Designing an antibody Fv against a Tn3 family transposase

A helical phenylalanine, flanked by two glutamates, is the landmark of this site on a Tn3 family transposase from Burkholderiaceae. The structures and outcomes below are computed predictions that no experiment has verified.

Target: MEHWQLAYLGMRQIPDELNEFELATFFTFSRKERGLIDARRTDLYRLGVGLHIGFVRMTGRTLDAYKQIPKALWSHLSEQLGVDPPGLGTLRSLYGRRTDTLVDHQMLAYQVLGFRPMTEHQRRYVLRWLKEHLSGRPERGQLLHELKRWPYEHRILIAHDRLLKRLIVQGRPGRRSRADRYAGTRLWRIDAG

Starting Fv: VH: EVQLVESGGGLVQPGGSLRLSCAASGFTFGGLGMHWVRQAPGKGLEWVASILNDGSLKYYADSVKGRFTISADTSKNTAYLQMNSLRAEDTAVYYCARVGFGGEFKYWGQGTLVTVSS VL: DIQMTQSPSSLSASVGDRVTITCRASQSISSYLAWYQQKPGKAPKLLIYSASTLQSGVPSRFSGSRSGTDFTLTISSLQPEDFATYYCQQYKSLHFTFGQGTKVEIK

Modelled complex:
């Protein structure tokens, strides 16, 4: 089954260019999302939360690579939200100085979209699924696609590529004893693009 | 496998109305939505309308704005095109389409013919 | 709206010929251009997107290129199954527009 969004899933950065379709599809907000955005105290916070919402919608990941934002995207957000755009350096300064604000904006974004970090139960399900499917020696690329598509379809944040590759290794038949020793291991990394 | 199936085409008099349906399978209806593209006999392709996201964003070609309404039932993976005040120039095969990457139309239905004639 | 001017409107070619079809955009569309093949009675088929990226399953004899607002579809060695009508389409704007088409006929 082909996922219509597969080309965007798991991206770590906002693309250098976005067309009007991409801006409308990913960075144009519903009434519910506008309610969340408009409740922020400042225009910078409104722009920031909007940026994070669009990125989660586009990629299934939280945004931490916020230093490269296309002008078309910044203009689109500013026009939609009715704000004068501050310089991008202002956003970088905010998040660099206030890491808790970055985390709050990331959480607000994925929560309004109904996304949640992968639970330990879901992680164990993914490992079991991998063990069942790795016996046929599937191509690594196909497995990485499934580890992006399935979480997104179930509103589960997609883990960092490094973690996904490690899960593939742990799911191999010769690696089952290692996975068993990981009982109670860390949850998916949701913030490492 | 992604499949798009149009239905609802037929013969209608000028000023009449017709409703087209596009049933989708092989994917979950989502942010990329559904699109209608038409082709008059012997002519080229013309984009008609799009519905994006949860159905909250709707866009129309100028030639149909005010007369056509796009809608969707996401629980049924189905998009609709309500066509009112039909004119002879609306005669065409109507395709529904879905984008694959960034706005190009990767998936197309078979088309349904609409004929507007007295 | 962004106008797509496609040329030629038709051409005649023999199997094995190199065929070139062009589209010009009325303003910058970056690389947001697709090429489609359409055979009579069938829906269009995506050949190329992002100006030069070949869609999966499309033969390598098809290629696309961009120079500013000028875009080119090339078929390096025409095959019998390539006789069809070809369309370009911009997707920079939400008001998607197509070229008028190029009919490739057997000589």
């Amino acid at each position: 089954m082909e996922h219509w969004q597969l080309a965007y899933l798991g991206m770590r950065q906002i693309p250098d260019e976005l067309n009007e379709f991409e801006l409308a599809t990913f960075f144009t907000f519903s009434r519910k999302e506008r309610g969340l955005i408009d409740a922020r105290r400042t225009d910078l916070y409104r722009l920031g939360v909007g940026l994070h919402i669009g990125f989660v919608r586009m990629t299934g990941r939280t945004l931490d690579a916020y230093k490269q934002i296309p002008k078309a995207l910044w203009s689109h957000l500013s026009e939609q939200l009715g704000v004068d755009p501050p310089g991008l350096g202002t956003l970088r300064s905010l998040y660099g100085r206030r890491t808790d604000t970055l985390v709050d904006h990331q959480m607000l974004a994925y929560q309004v979209l109904g996304f949640r970090p992968m639970t330990e139960h879901q992680r164990r399900y993914v490992l079991r699924w991998l063990k069942e499917h790795l016996s046929g020696r599937p191509e690594r690329g196909q497995l990485l696609h499934e580890l992006k598509r399935w979480p997104y379809e179930h509103r589960i944040l997609i883990a960092h590529d490094r973690l996904l590759k490690r899960l593939i290794v742990q799911g191999r038949p010769g690696r089952r004893s290692r996975a068993d020793r990981y009982a109670g291991t860390r949850l998916w990394r949701i913030d490492a693009g | 496998e992604v499949q798009l199936v149009e239905s609802g085409g037929g013969l209608v008099q000028p000023g009449g109305s017709l409703r087209l349906s596009c049933a989708a399978s092989g994917f979950t209806f989502g942010g990329l939505g559904m699109h209608w593209v038409r082709q008059a006999p012997g002519k080229g392709l013309e984009w008609v309308a799009s519905i994006l996201n949860d159905g909250s964003l709707k866009y129309y070609a100028d030639s149909v704005k005010g007369r056509f309404t796009i809608s969707a039932d996401t629980s049924k993976n189905t998009a609709y095109l309500q066509m009112n005040s039909l004119r002879a120039e609306d005669t065409a095969v109507y395709y529904c389409a879905r984008v694959g990457f960034g706005g190009e139309f990767k998936y197309w239905g078979q088309g349904t013919l609409v004929t507007v004639s007295s | 709206d962004i106008q797509m001017t496609q040329s030629p409107s038709s051409l005649s070619a023999s199997v094995g010929d190199r065929v070139t079809i062009t589209c010009r955009a009325s303003q910058s569309i970056s690389s947001y251009l697709a090429w489609y093949q359409q055979k009579p009675g069938k829906a269009p088929k995506l050949l190329i997107y992002s100006a030069s990226t070949l869609q999966s399953g499309v033969p390598s004899r098809f290629s696309g290129s961009r120079s500013g607002t000028d875009f080119t579809l090339t078929i390096s060695s025409l095959q019998p199954e390539d006789f069809a009508t070809y369309y370009c389409q911009q997707y920079k704007s939400l008001h998607f527009t197509f070229g008028q088409g190029t009919k490739v006929e057997i000589k």

HC and LC denote the antibody's heavy and light chains, each numbered sequentially. That phenylalanine is target F21, and at the start it meets HC L32, HC V99 and LC L94.

1. The first mutant combines HC R98M and G103L in CDR-H3. R98 has no consistent target contact, and G103 only grazes target F21. It ranks far worse than the start and is dropped. The model cannot place it reliably, so there are no new contacts to interpret. The loop may need the arginine, the compact glycine, or both.

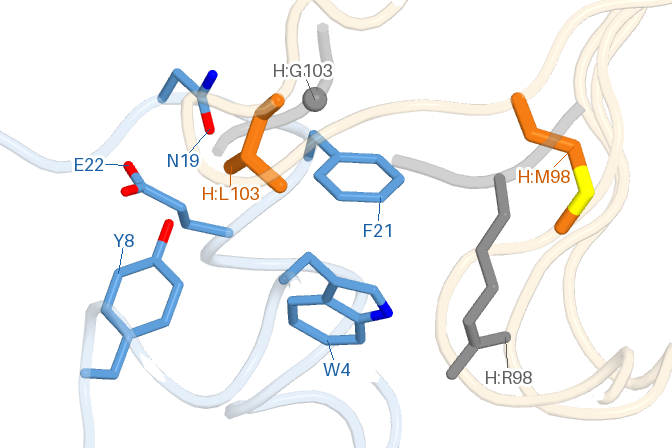
HC G103L and R98M near target W4, Y8, N19, F21 and E22, with old side chains gray, new ones orange and target residues blue. Each close-up shows one of several predicted models, with close polar atoms joined by dashes; the text counts only contacts that most of the models share.

2. HC S56R changes a CDR-H2 serine with no lasting contact, and HC G100L a CDR-H3 glycine that brushes target W4. The pair is predicted to bind better and is kept. R56 hydrogen-bonds to the backbone of target T28 and F29 and rests against S30, while L100 meets target H3. The added reach plausibly outweighs having R56 near the positive target R57.

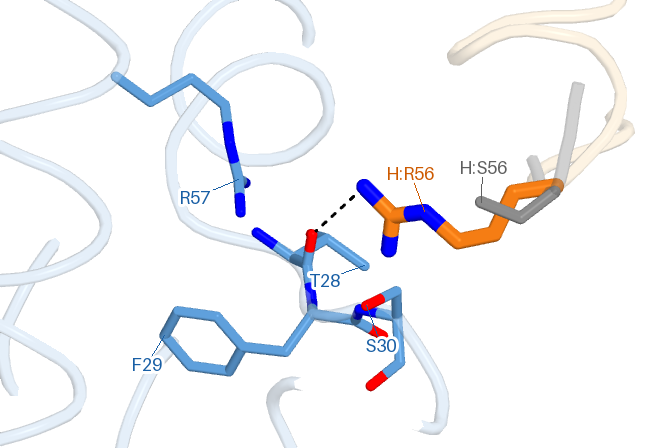
HC S56R with target T28, F29, S30 and R57.

3. HC Y59F removes a hydroxyl from a residue skimming target A24, and HC V99I enlarges one lying against target F21. This mutant ranks worse than the best design so far and is discarded. F59 makes no stable contact, while I99 still meets F21. Crowding by the extra carbon is possible, but the contacts offer no clear explanation.

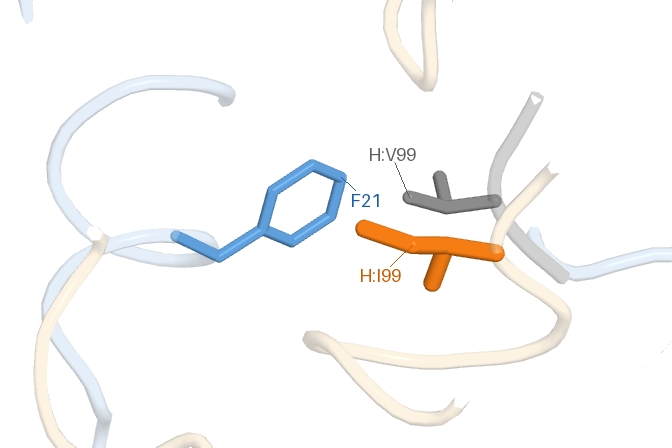
HC V99I beside target F21.

4. Next come HC G31L, where the CDR-H1 glycine lightly touches target T25, and HC Y59L, where the tyrosine skims target A24. Predicted binding is tighter, and both carry forward. L31 nestles against target W4, F26 and R57, whereas L59 has no steady partner. HC L52 gains target A24 and HC N53 hydrogen-bonds to the target T28 backbone, though HC L57 loses T28. Covering an aromatic patch with leucine is the likeliest benefit.

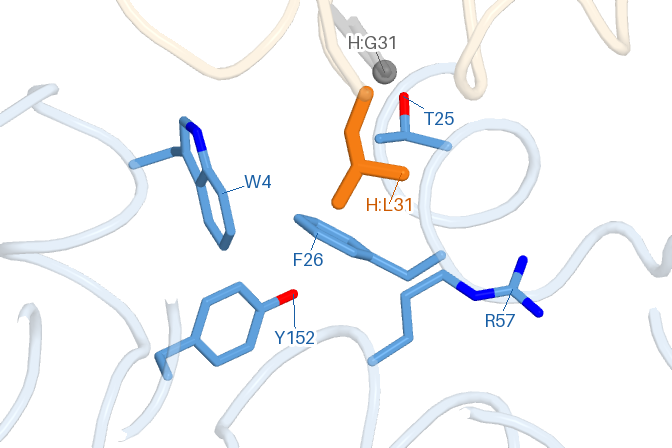
HC G31L with target W4, T25, F26, R57 and Y152.

5. HC L31F enlarges the leucine against target W4, F26 and R57, and LC S30K replaces a serine hydrogen-bonded to target E17. The mutant is predicted to bind far more weakly and is set aside. K30 forms a salt bridge with E17, but F31 trades F26 for target T25. HC H35, L52 and N53 lose their holds on target F21, A24 and T28, respectively. The rigid ring may displace the heavy chain, costing more than a salt bridge repays.

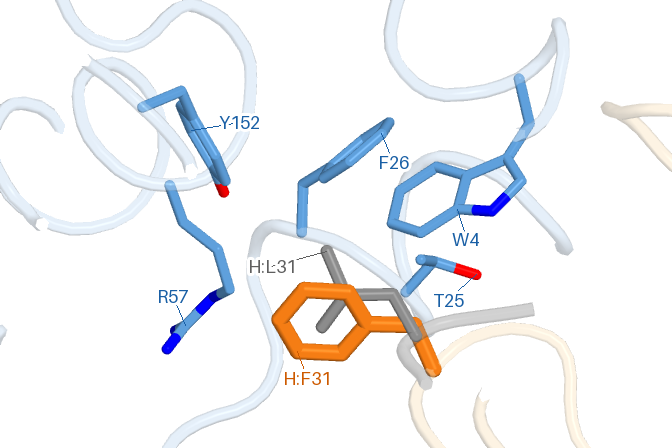
HC L31F with target W4, T25, F26, R57 and Y152.

6. HC L100G removes the side chain touching target H3. LC Y32N replaces a ring that lies on target E17 and N19 and hydrogen-bonds to their backbone. Together they rank worse and are not kept. G100 only brushes target H3 and W4, N32 has just a hydrogen bond to N19, and HC F101 loses W4. Both mutations shrink the contact surface, which probably explains the drop.

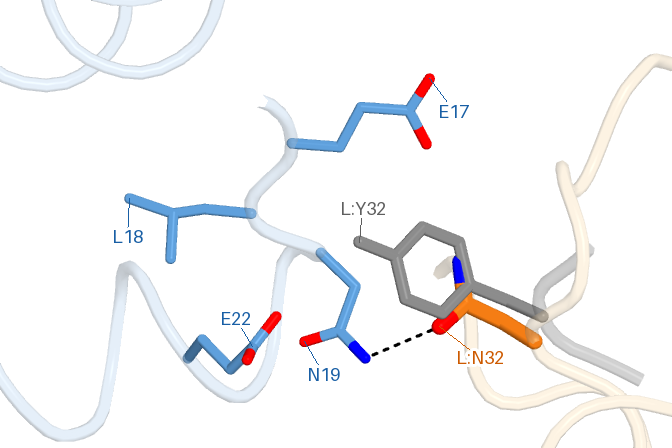
LC Y32N with target E17, L18, N19 and E22.

7. HC L32M alters a leucine against target W4 and F21, and HC G103H the glycine that grazes F21. This one ranks far worse, with no trustworthy binding geometry, and is dropped. Both mutants with a side chain at HC 103 share that fate, suggesting there is little room, although each carries a second mutation.

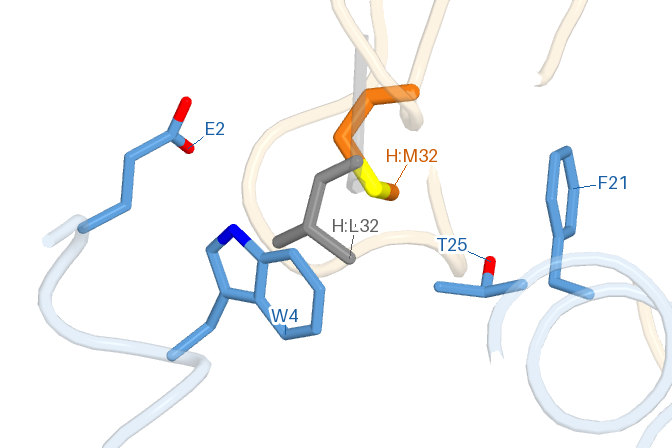
HC L32M with target E2, W4, F21 and T25.

8. HC G102D changes a glycine whose backbone hydrogen-bonds to target N19, and LC Y32W enlarges the ring on target E17 and N19. The combination is predicted to stabilize the complex and becomes the best design so far. W32 gives up the tyrosine's hydrogen bonds but covers target E17, L18 and N19. D102 keeps the backbone bond and touches the like-charged target E22, while LC L94 loses target A24. The broad indole may be compensating for an awkward charge pairing, but neither mutation is tested alone.

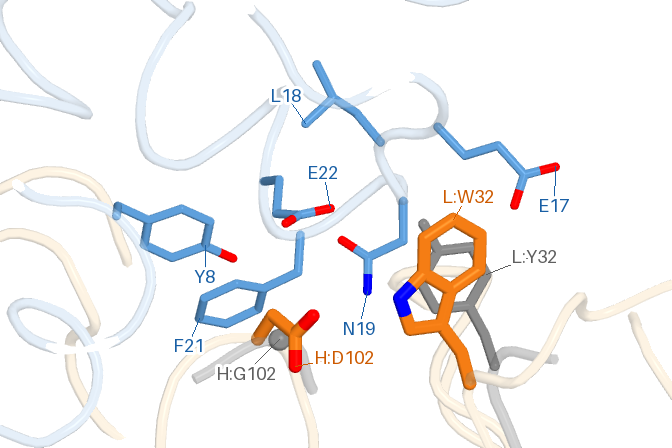
LC Y32W and HC G102D with target Y8, E17, L18, N19, F21 and E22.

9. HC D102F replaces the aspartate beside target N19 and E22, and LC L94Q a leucine lying across target E20 and F21. Predicted binding is worse, so neither stays. F102 reaches target W4, Y8, F21, E22, T25 and F26, and LC F96 gains F21. However, Q94 loses F21, HC L31 loses target R57, and HC N53 loses its bond to target T28. The new ring's many contacts may come at the expense of the existing fit.

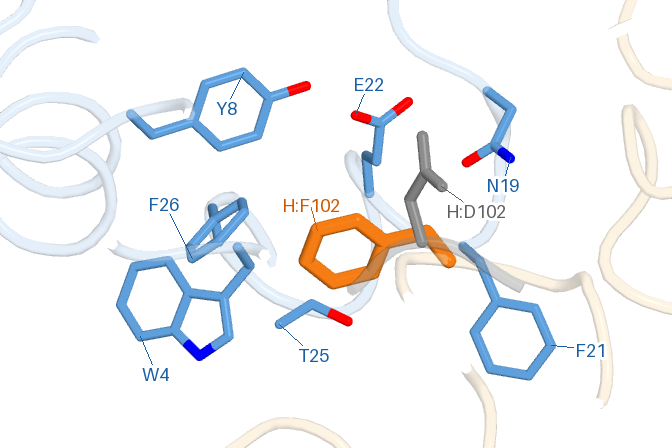
HC D102F with target W4, Y8, N19, F21, E22, T25 and F26.

10. HC L59Y restores the original tyrosine, and HC E104Q removes a negative charge. Neither outgoing residue has a consistent target contact. The mutant ranks better and is carried forward. Y59 settles against target A24 and HC L57 regains target T28, while Q104 still has no steady partner. Better CDR-H2 packing may be responsible, or less negative charge near an acidic site.

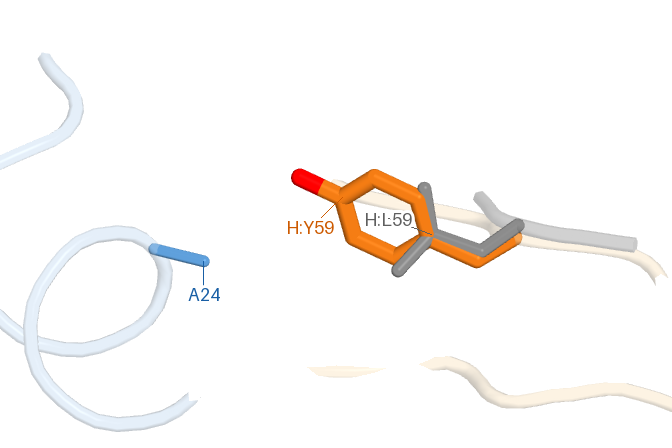
HC L59Y beside target A24.

11. HC L57M changes a leucine on target A24 and T28, and HC F101L a ring on target W4, A7 and Y8. The ranking is essentially unchanged, and the best design so far stands. M57 retains only T28, while L101 keeps the ring's partners and adds target H3. Either both swaps are tolerated or their effects cancel.

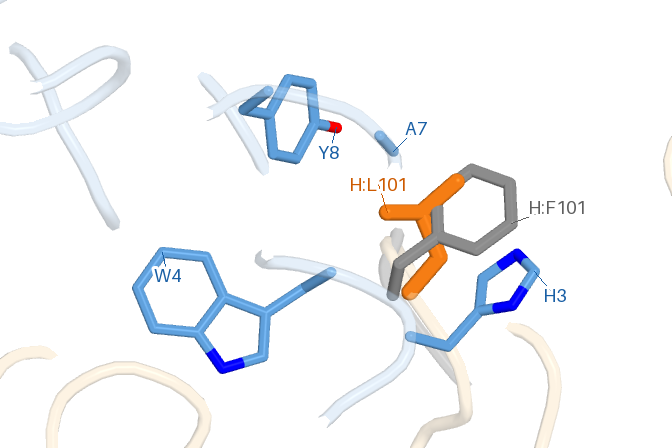
HC F101L with target H3, W4, A7 and Y8.

12. HC L32I reshapes the side chain against target W4 and F21, while HC L100G again removes the leucine on target H3. Predicted binding is about the same, and the mutant is not adopted. I32 keeps both partners, G100 makes a backbone-to-backbone hydrogen bond with W4, and HC K106 bonds to H3. L100 therefore looks dispensable here, which hints that LC Y32N caused the decline in mutant 6.

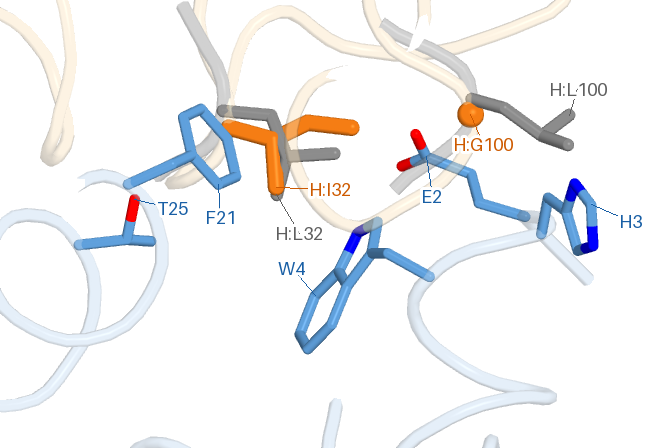
HC L32I and L100G with target E2, H3, W4, F21 and T25.

13. HC L32F and L100M revisit the same leucines, on target W4 and F21 and on target H3, respectively. The pair ranks level with the best design so far, which stays. F32 extends to target Y8, T25 and F26, and M100 keeps H3 while bonding to the W4 backbone. HC F101 gains a hydrogen bond to Y8, and LC L94 regains target A24. The contacts do not explain why this brings no benefit.

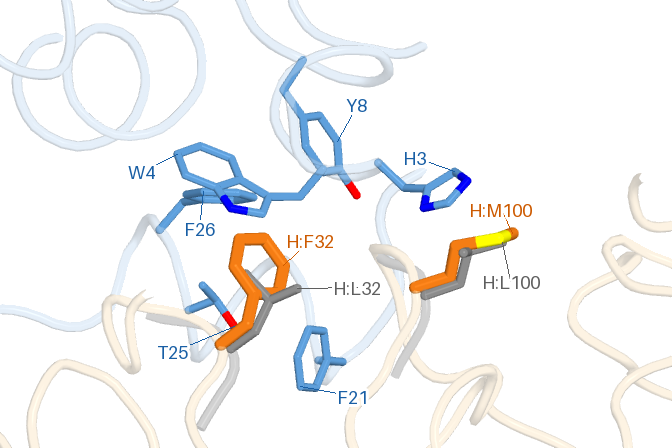
HC L32F and L100M with target H3, W4, Y8, F21, T25 and F26.

14. HC L57T shortens the leucine on target A24 and T28, and LC F96E replaces a ring that just reaches target F21. The mutant is predicted to destabilize the complex severely and is rejected. T57 only skims T28, and E96 presses against F21. HC F29 gains target E153, but HC L31 loses target F26 and R57, and HC L32 loses F21. Burying a carboxylate against a hydrophobic ring is a likely cause.

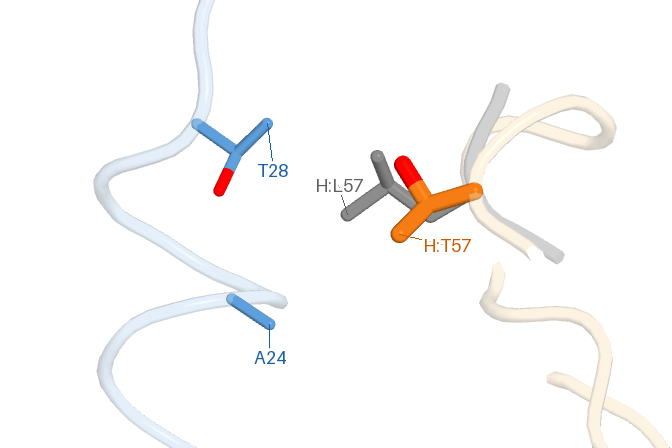
HC L57T with target A24 and T28.

The best design overall is mutant 10, which ranks far better than the start and has a confidently modelled interface. It carries HC G31L, S56R, G100L, G102D and E104Q, plus LC Y32W.

Final Fv: VH: EVQLVESGGGLVQPGGSLRLSCAASGFTFGLLGMHWVRQAPGKGLEWVASILNDGRLKYYADSVKGRFTISADTSKNTAYLQMNSLRAEDTAVYYCARVLFDGQFKYWGQGTLVTVSS VL: DIQMTQSPSSLSASVGDRVTITCRASQSISSWLAWYQQKPGKAPKLLIYSASTLQSGVPSRFSGSRSGTDFTLTISSLQPEDFATYYCQQYKSLHFTFGQGTKVEIK

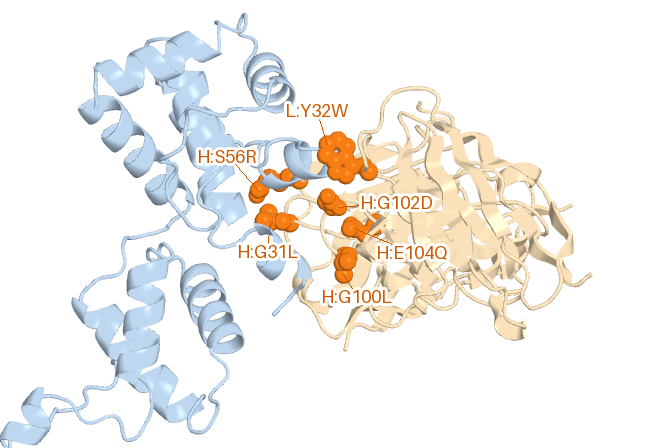
The final complex, with the target pale blue, the binder pale orange and side chains that differ from the start as orange spheres.

The predictions favor hydrophobic cover over target W4, F21 and F26, supplied by HC L31, L32, V99 and F101 and LC L94. HC 32, 100 and 101 appear to allow some variation. Target E17 to N19 suits a large aromatic at LC 32, while backbone hydrogen bonds from HC 102 and LC 91, 92 and 94 hold target N19 and E20. Along target A24 to S30, the favored arrangement is HC L52, L57 and Y59 for packing, N53 for backbone hydrogen bonds and R56 for reach. HC R98, which ends up in a salt bridge with target E2, is worth keeping.

With the caveat that every mutation comes paired, the predictions argue against bulk at HC 103, phenylalanine at HC 31 or 102, a small side chain at LC 32, and polar or charged replacements at LC 94 and 96 beside target F21. They favor adding contacts only where the existing fit survives.